The target was the ribonuclease VapC from an Alphaproteobacteria bacterium, possibly just one domain of it: MLRACARFRLRHVEGPHGYGRCGRLGSQPSQGAPFLLIDSDVVIGFLRGRAPAREAISKQHPVRISTVTYMEVAQGVRNRQELQLFRWTVRTYGWRILPLTEEIGSRAISYVEEYALSHGMRMGDALVAASAVVSGLGLLTGNVRHYRFLPGLALERYDPAGRSV

The starting design was an 80-residue minibinder: DRIRREAQRLLRLAERASSDPELARILRTLVENFVFVQPHRRGRDPSGADRELMRRLAEFVAEFFGIDPEDFQRALDQFQ

Structure prediction before any mutation:
């Protein structure tokens, strides 16, 4: 029952006054949708023409992936041609690859110490989750059970079959 | 709309030019993704942006077939 509740609709949090226009927008005035870090299963689905992945990717402007996700996709391609498709996709669509910063590393260490024994959390998942949380992003993944026990991580479910769960 | 038609012409030509099923699959995926998820265009010259995108797609396809991009473009123009 421990799943990260997506505190989506953060627009409900209206400070007593401030100005949501400046303080809320940061540097991305054209984006009104939730910002998501995209997990490797979604990217691989996109490279293989899966309609649900195509739909999910189309909603991101820009697509953001972690360095771990980049490496996982590169490991998961079937051949050199699929790797070249991936690299072309990243360049042509202007996907952002988030670096592994010192803060992300520290957060991932804390996640592994807290959850590896109790929930089987793996190093790669810890780094992906840390990247999302440190960057203020939700995570789009089909592997929801890998992450739903983490507090403070907003999860969006990806269904590779295109069905609502 | 124009991008969709040109991308589909490219796909048909490339599928006819290759007997390798894996290359055909990758190309079909690339073209279908490109048609469905087009890069965002800003308030600049949309026609120029479309041409640049199609050029990038054609260059990628030509590279996989080891074809001079100019020769590939010429073949594409003949294929209706």
């Amino acid at each position: 029952m421990l799943r990260a509740c997506a505190r989506f609709r953060l627009r409900h949090v209206e400070g007593p006054h401030g100005y949501g226009r400046c303080g809320r927008l940061g540097s991305q005035p054209s984006q009104g949708a939730p910002f998501l870090l995209i997990d490797s299963d979604v990217v691989i689905g996109f490279l293989r023409g899966r309609a649900p992945a195509r739909e999910a990717i189309s909603k991101q402007h820009p697509v953001r992936i972690s360095t771990v996700t980049y490496m996982e996709v590169a490991q998961g391609v079937r051949n050199r041609q699929e790797l070249q498709l991936f690299r072309w996709t990243v360049r042509t669509y202007g996907w952002r690859i988030l670096p592994l910063t010192e803060e992300i590393g520290s957060r991932a260490i804390s996640y592994v110490e807290e959850y590896a024994l109790s929930h089987g959390m793996r190093m790669g998942d810890a780094l992906v989750a840390a990247s999302a949380v440190v960057s203020g992003l939700g995570l789009l993944t089909g592997n929801v059970r890998h992450y739903r026990f983490l507090p403070g991580l907003a999860l969006e479910r990806y269904d590779p079959a295109g069905r609502s769960v | 709309d124009r991008i969709r038609r040109e991308a589909q012409r490219l796909l048909r030509l490339a599928e006819r030019a290759s007997s390798d099923p894996e290359l055909a699959r990758i190309l079909r995926t690339l073209v279908e993704n490109f048609v469905f998820v087009q890069p965002h265009r800003r308030g600049r010259d949309p026609s120029g942006a479309d041409r640049e995108l199609m050029r990038r797609l054609a260059e990628f396809v030509a590279e996989f077939f080891g074809i001079d991009p100019e020769d590939f473009q010429r073949a594409l123009d003949q294929f209706q």

The site was mostly helical. On the target, Phe46, Leu47, Leu85, Trp88 and Tyr93 offered hydrophobic surface, bordered by polar residues such as Arg48, Arg54, Asn79 and Glu82. The binder met it mainly with its second helix, with some help from the third. Every structure and binding effect that follows came from computation, so take them as plausible guesses, not measurements.

## Step 1: Positions 8, 18 and 41

When introduced into the starting binder, Gln8Asp, Ser18Thr and Arg41Lys improved predicted binding. None of these positions touched the target steadily, before or after. Elsewhere, binder Arg42 gained a hydrogen bond to target His61, while binder Leu23 and Val37 lost contacts. That hardly explained the gain, but the variant became the working design.

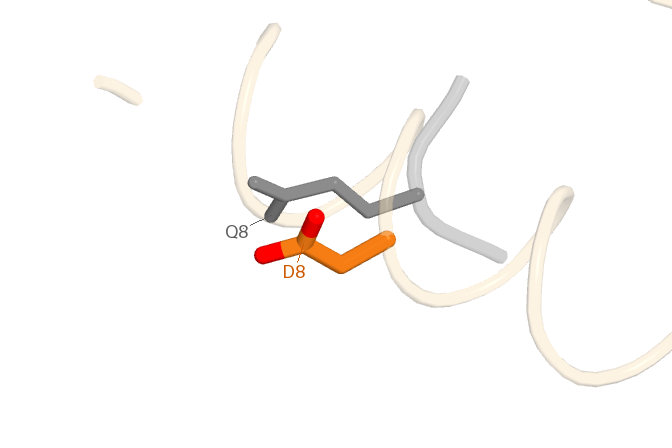
Gln8Asp is shown with no target residue close enough to draw; in close-ups, old side chains are gray, new ones orange and target residues blue. The close-ups each come from a single predicted structure, whose polar contacts are dashed; only those that persist from model to model count as bonds in the text.

## Step 2: Positions 30 and 60

We would expect the Leu30Gln, Phe60Ile variant to bind far more weakly than the working design. Both original residues had packed against target Trp88, and Leu30 also against target Leu85. The variant could not be placed reliably, perhaps because a polar amide and a smaller, nonaromatic side chain suited that greasy patch poorly.

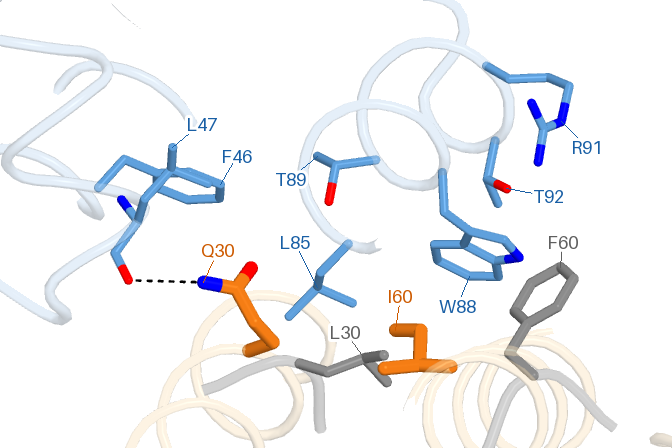
Leu30Gln and Phe60Ile are shown near target Leu85 and Trp88.

## Step 3: Positions 25, 32 and 36

In this binder, Arg25Tyr, Glu32Asp and Phe36Asn sharply reduced predicted binding. Binder Arg25 and Glu32 had formed salt bridges with target Glu82 and Arg54 respectively, while Phe36 lay against target Arg54, Glu55 and Ser58. No trustworthy complex emerged. Removing a charge, shortening another and losing a ring could each have contributed.

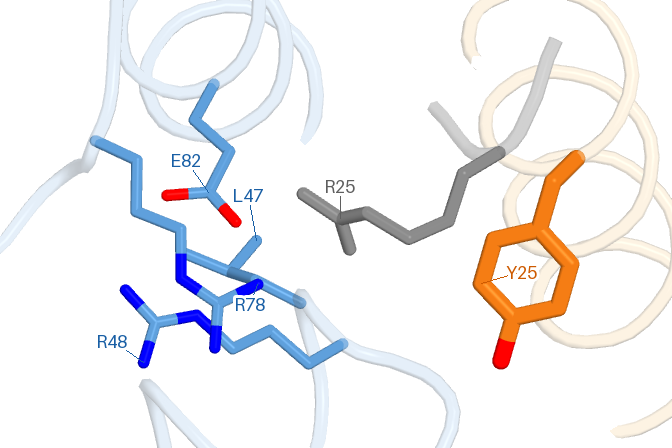
Arg25Tyr is shown near target Arg48, Arg78 and Glu82.

## Step 4: Positions 25, 30 and 63

Introducing Arg25Phe, Leu30Val and Glu63Ile greatly impaired modelled binding, leaving the binder's position uncertain. Phenylalanine could not replace the salt bridge to target Glu82, and valine, branched near the backbone, is less comfortable in a helix than leucine. Binder Glu63 had made no steady contact.

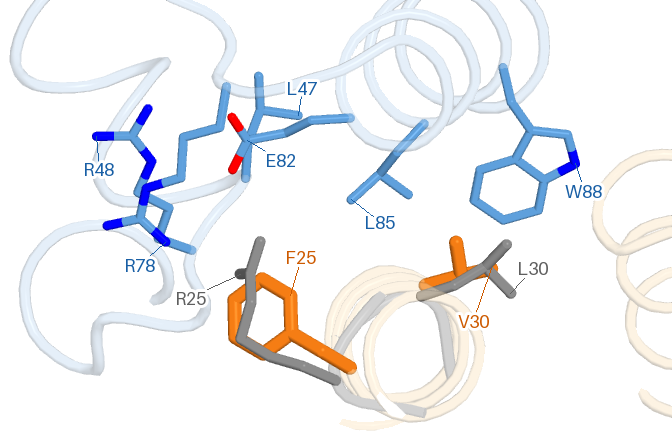
Arg25Phe and Leu30Val, overlaid on the earlier pose, are shown near target Glu82, Leu85 and Trp88.

## Step 5: Positions 29, 33 and 36

One would expect the Thr29Ile, Asn33Arg, Phe36Ile variant to hold the target much more loosely. Binder Thr29 had rested on target Leu47 and Arg48, and Asn33 had hydrogen-bonded to the target's Phe46 backbone, Arg54 and Tyr93. No convincing arrangement remained. A long cation beside target Arg54 seemed a likely problem, though losing the Phe36 ring may also have mattered.

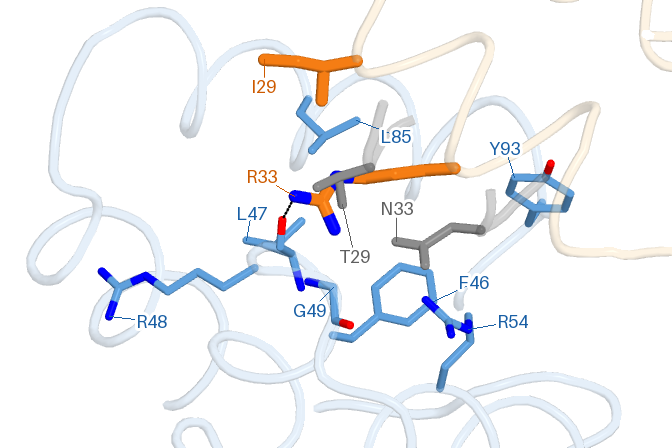
Asn33Arg and Thr29Ile are shown near target Phe46, Leu47 and Arg54.

## Step 6: Positions 33 and 64

Asn33Asp with Phe64Arg cut predicted binding steeply, with no dependable docking. Aspartate has asparagine's shape, but its side chain cannot donate a hydrogen bond, which the backbone of target Phe46 probably needed. Arginine also replaced a ring that had packed on target Gln84.

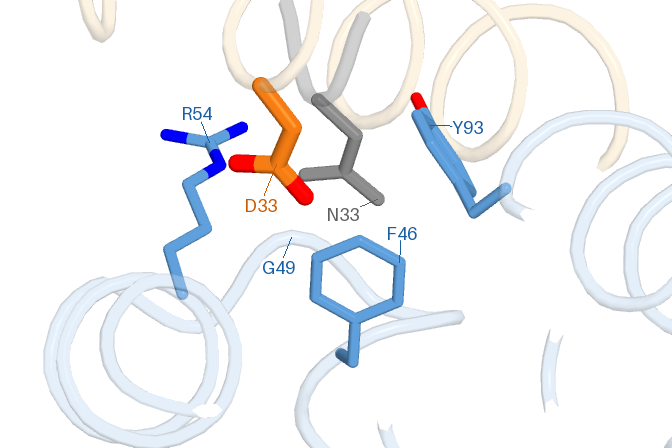
Asn33Asp, overlaid on the earlier pose, is shown near target Phe46 and Arg54.

## Step 7: Positions 30, 60 and 64

When introduced together, Leu30Gln, Phe60Ala and Phe64Tyr severely impaired predicted binding, and the complex was unresolved. As in step 2, hydrophobic cover for target Trp88 was presumably stripped away. The added hydroxyl near target Gln84 could not be judged separately.

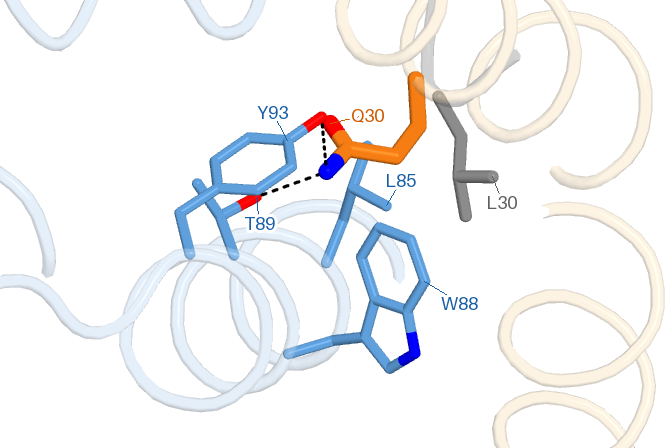
Leu30Gln is shown near target Leu85 and Trp88.

## Step 8: Positions 23, 29 and 60

The Leu23Ala, Thr29Tyr, Phe60Leu variant would be expected to bind far less tightly. Binder Leu23 had only grazed target Gln81, so suspicion fell on the other mutations. Tyrosine may have crowded target Leu47 and Arg48, and leucine offered target Trp88 no aromatic face. Without a reliable structure, this remained conjecture.

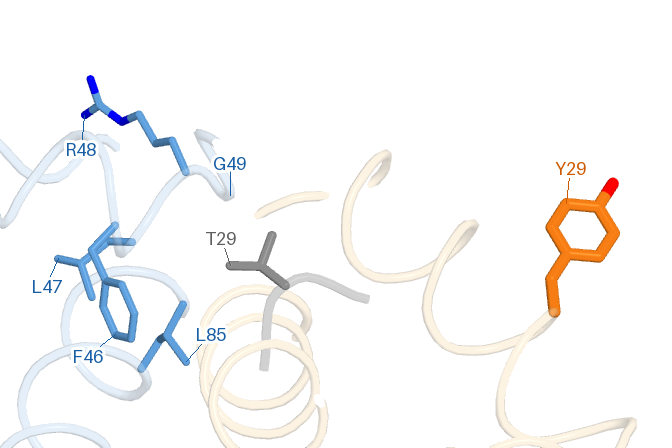
Thr29Tyr, overlaid on the earlier pose, is shown near target Leu47 and Arg48.

## Step 9: Positions 22, 25, 26 and 34

Here Glu22Gly, Arg25Glu, Ile26Val and Phe34His greatly reduced computed binding, leaving no credible placement. Glycine had no side chain to hydrogen-bond with target Asn79, and the reversed charge probably repelled target Glu82. Binder Ile26 had packed on target Gln81, Glu82 and Leu85, and Phe34 on target Trp88; both replacements offered less hydrophobic surface.

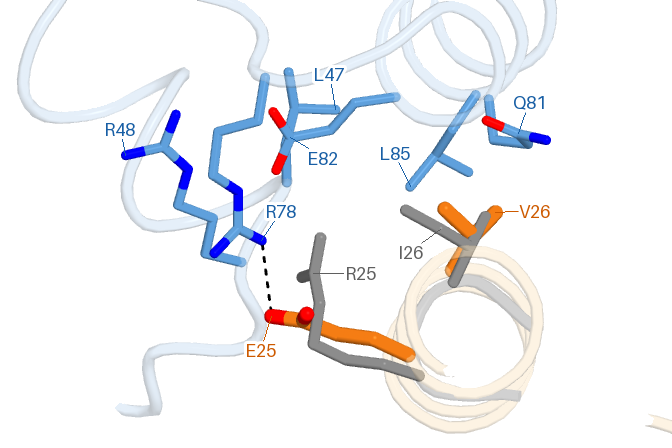
Ile26Val and Arg25Glu are shown near target Gln81, Glu82 and Leu85.

## Step 10: Positions 30, 37, 53 and 64

Introducing Leu30Ala, Val37Leu, Leu53Gln and Phe64Met improved predicted binding. Binder Leu37 kept valine's contacts with target Phe46 and Tyr93 and also reached Ser58. Binder Met64 packed on target Gln81 as well as Gln84, and Gln53 newly brushed target Tyr93. Binder Arg56 gained hydrogen bonds to target Trp88 and Thr92, while Phe34 and Arg42 lost theirs.

Notice that binder Ala30 only skimmed target Leu85 and Trp88, so leucine's bulk was dispensable in this combination. Longer reach at 37 and 64 may have compensated, though no mutation was tested alone. All four entered the working design.

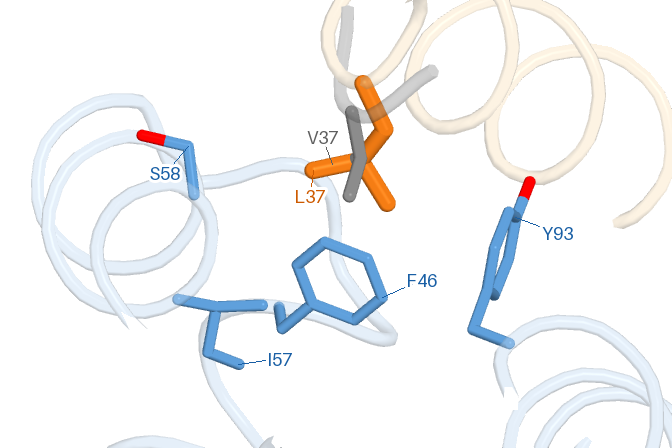
Val37Leu is shown near target Phe46, Ser58 and Tyr93.

## Step 11: Positions 40 and 49

We would expect the His40Glu, Ala49Arg variant to bind more tightly than the working design. Neither position held a steady target contact in either form. However, binder Gln53 now packed on target Thr92, Phe60 reached target Gln84, and Arg56 moved a hydrogen bond from the target's Thr92 backbone to that of Arg91. Any benefit was presumably indirect, through the seating of the third helix. Both mutations were carried forward.

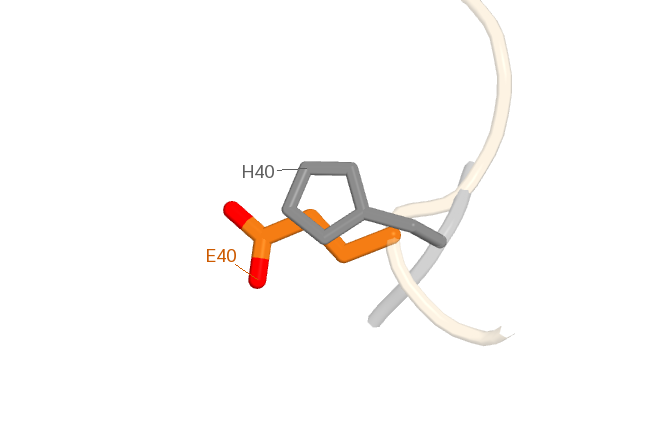
His40Glu is shown with no target residue close enough to draw.

## Step 12: Positions 23 and 34

In this binder, Leu23Val and Phe34Asn sharply reduced predicted binding. Yet binder Val23 packed on target Gln81 and Asn34 hydrogen-bonded to target Tyr93, where their predecessors had made only glancing contact. Binder Glu63 even gained a salt bridge to target Arg91. Those gains may have been outweighed by binder Thr29 leaving target Arg48, and Gln53 leaving target Thr92 and Tyr93.

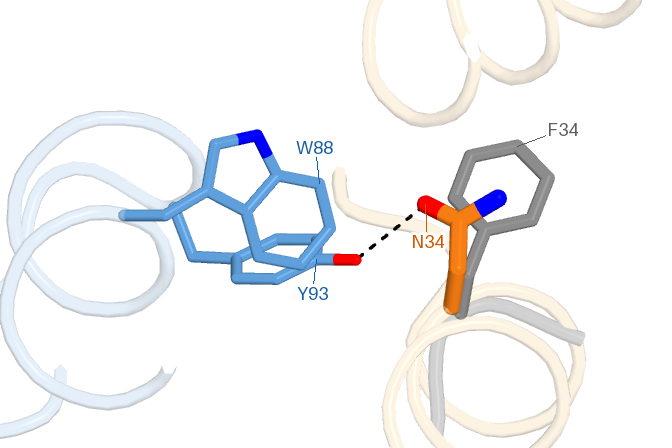
Phe34Asn is shown near target Trp88 and Tyr93.

## Step 13: Positions 22 and 33

When introduced into the binder, Glu22Met and Asn33Trp badly impaired modelled binding, and no reliable complex was found. Both replaced hydrogen-bonding side chains, which had faced target Asn79 and target Phe46 and Arg54 respectively. Tryptophan was probably also too bulky for asparagine's place.

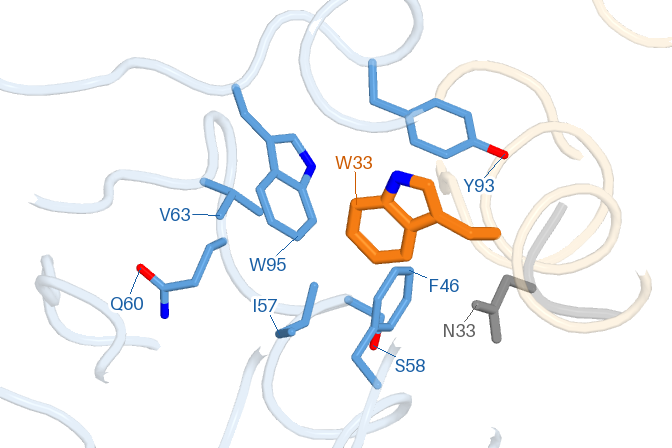
Asn33Trp is shown near target Phe46, Ser58 and Tyr93.

## Step 14: Positions 22, 25, 32 and 33

One would expect the Glu22Ile, Arg25Lys, Glu32Ile, Asn33Ala variant to bind much more weakly. Its placement was uncertain. Lysine kept the positive charge, but the other replacements could not reproduce the polar links to target Asn79, Arg54 and the Phe46 backbone, which seemed the likelier cause.

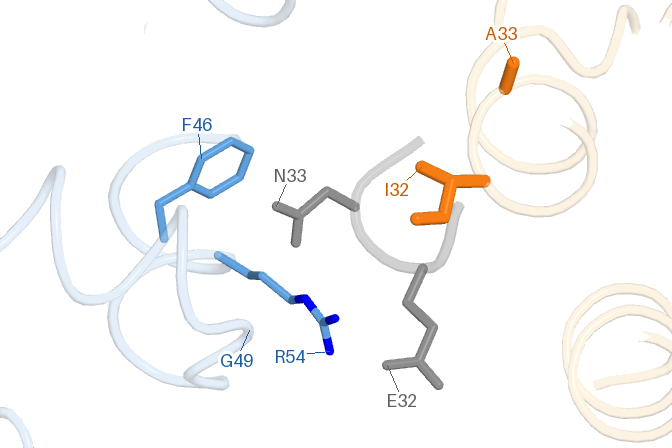
Asn33Ala and Glu32Ile, overlaid on the earlier pose, are shown near target Phe46 and Arg54.

## Step 15: Positions 32, 56, 57 and 64

Glu32Asp, Arg56Gln, Leu57Tyr and Met64Phe lowered predicted binding drastically, with no settled arrangement. Aspartate may have fallen short of target Arg54, glutamine may have missed the target's Arg91 backbone, and tyrosine may have crowded target Trp88. Phenylalanine at 64 had served in earlier working designs, making it a less obvious suspect.

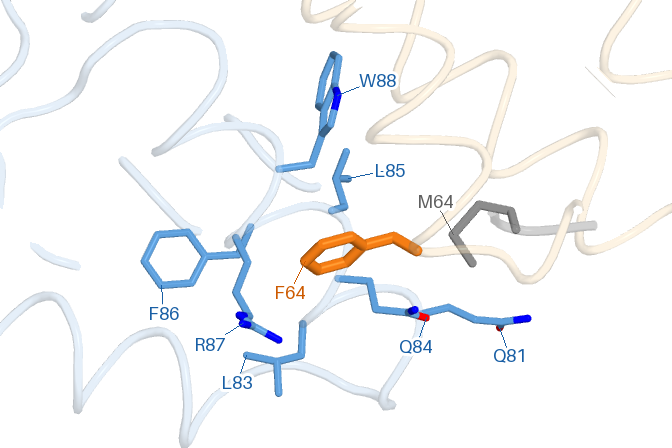
Met64Phe, overlaid on the earlier pose, is shown near target Gln81 and Gln84.

## Step 16: Positions 33, 36, 37 and 53

Introducing Asn33Leu, Phe36Tyr, Leu37Phe and Gln53Ser greatly impaired predicted binding. Binder Leu33 packed on target Phe46 and Arg54 without asparagine's hydrogen bonds, suggesting that filling the space was not enough. Binder Phe37 kept leucine's partners, but Tyr36 made only faint contact, and Ser53 lost target Thr92 and Tyr93. Binder Thr29 also left target Leu47 and Arg48, although Ala30 settled onto target Trp88.

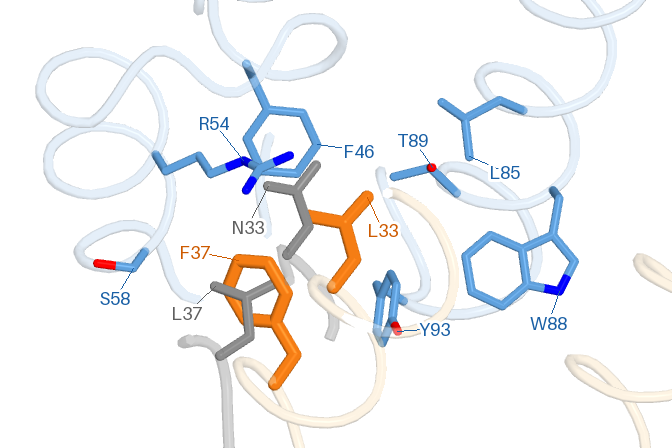
Asn33Leu and Leu37Phe are shown near target Phe46, Arg54 and Tyr93.

## Step 17: Positions 29, 30 and 36

The Thr29Leu, Ala30Trp, Phe36Gln variant would be expected to bind far less tightly, and it could not be positioned with confidence. Larger residues at 29 and 30 may have overfilled the space against target Leu47, Leu85 and Trp88. Glutamine also lacked the flat ring that had lain against target Arg54.

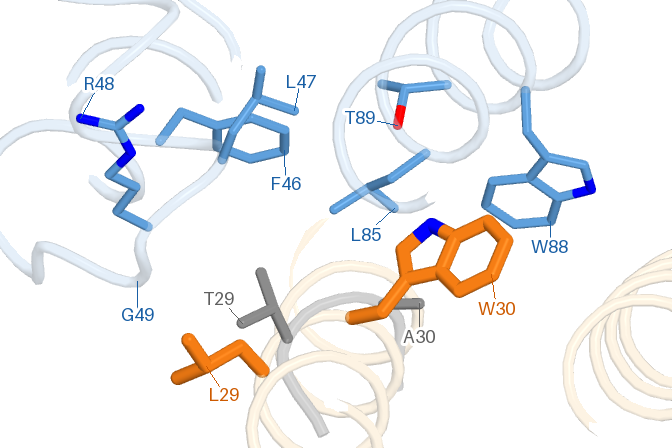
Thr29Leu and Ala30Trp are shown near target Leu47, Leu85 and Trp88.

## Step 18: Positions 22, 23 and 25

In this binder, Glu22Leu, Leu23Thr and Arg25Tyr strongly reduced predicted binding. Binder Leu22 packed on target Arg78 and Asn79, Thr23 on target Gln81, and Tyr25 hydrogen-bonded to the target's Arg48 backbone. But the hydrogen bond to target Asn79 and the salt bridge to Glu82 disappeared, and binder Thr29 lost target Leu85. Those links apparently mattered more than relieving Arg25's repulsion from target Arg48 and Arg78.

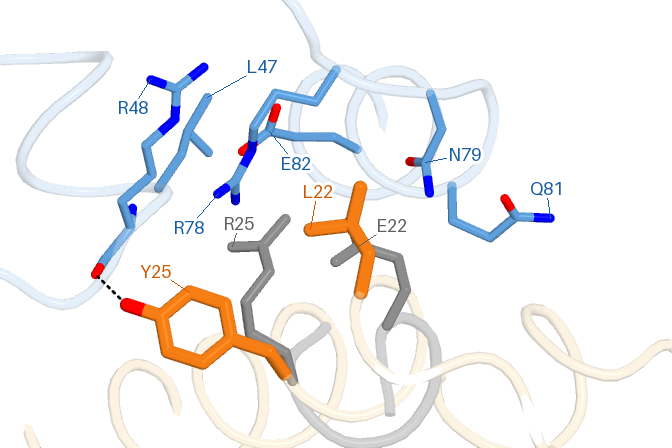
Arg25Tyr and Glu22Leu are shown near target Arg48, Asn79 and Glu82.

## The overall best design

The working design from step 11 finished best, carrying the mutations from steps 1, 10 and 11. It was predicted to bind far better than the start, with a confidently modelled interface.

Its sequence was: DRIRREADRLLRLAERATSDPELARILRTAVENFVFLQPEKRGRDPSGRDREQMRRLAEFVAEMFGIDPEDFQRALDQFQ

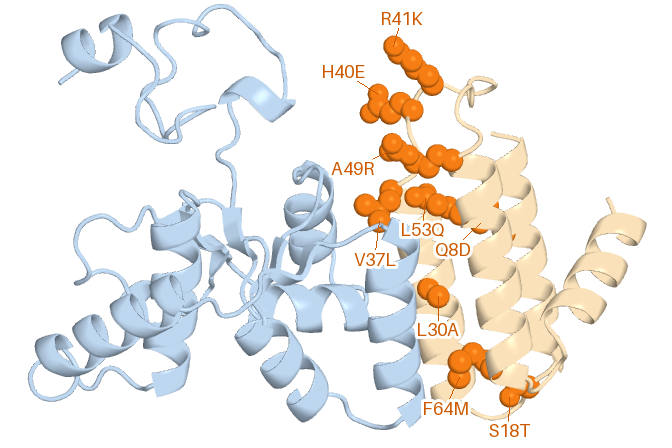
The final complex is shown with the target pale blue, the binder pale orange and side chains differing from the start as orange spheres.

So what did this target want? Mutations always came in groups, so each preference was an inference. On the binder's second helix, the predictions favored precise polar partners: Glu22 for target Asn79, Arg25 for target Glu82, Glu32 for target Arg54, and the compact amide of Asn33 for the target's Phe46 backbone and Arg54. They favored close packing alongside these, with Ile26 and a modest Thr29 against target Leu85, the Phe36 ring on target Arg54, and Leu37 against target Phe46 and Tyr93.

On the third helix, they favored hydrophobic Leu57 and aromatic Phe60 on target Trp88, flexible Met64 on target Gln81 and Gln84, and the long polar side chains of Gln53 and Arg56 near target Thr92.

They argued against trading the polar links for hydrophobic packing, enlarging positions 29 or 33, placing glutamine or tryptophan at 30, and removing the rings at 34, 36 or 60. Even variants that gained new contacts were predicted to bind much worse when established ones gave way.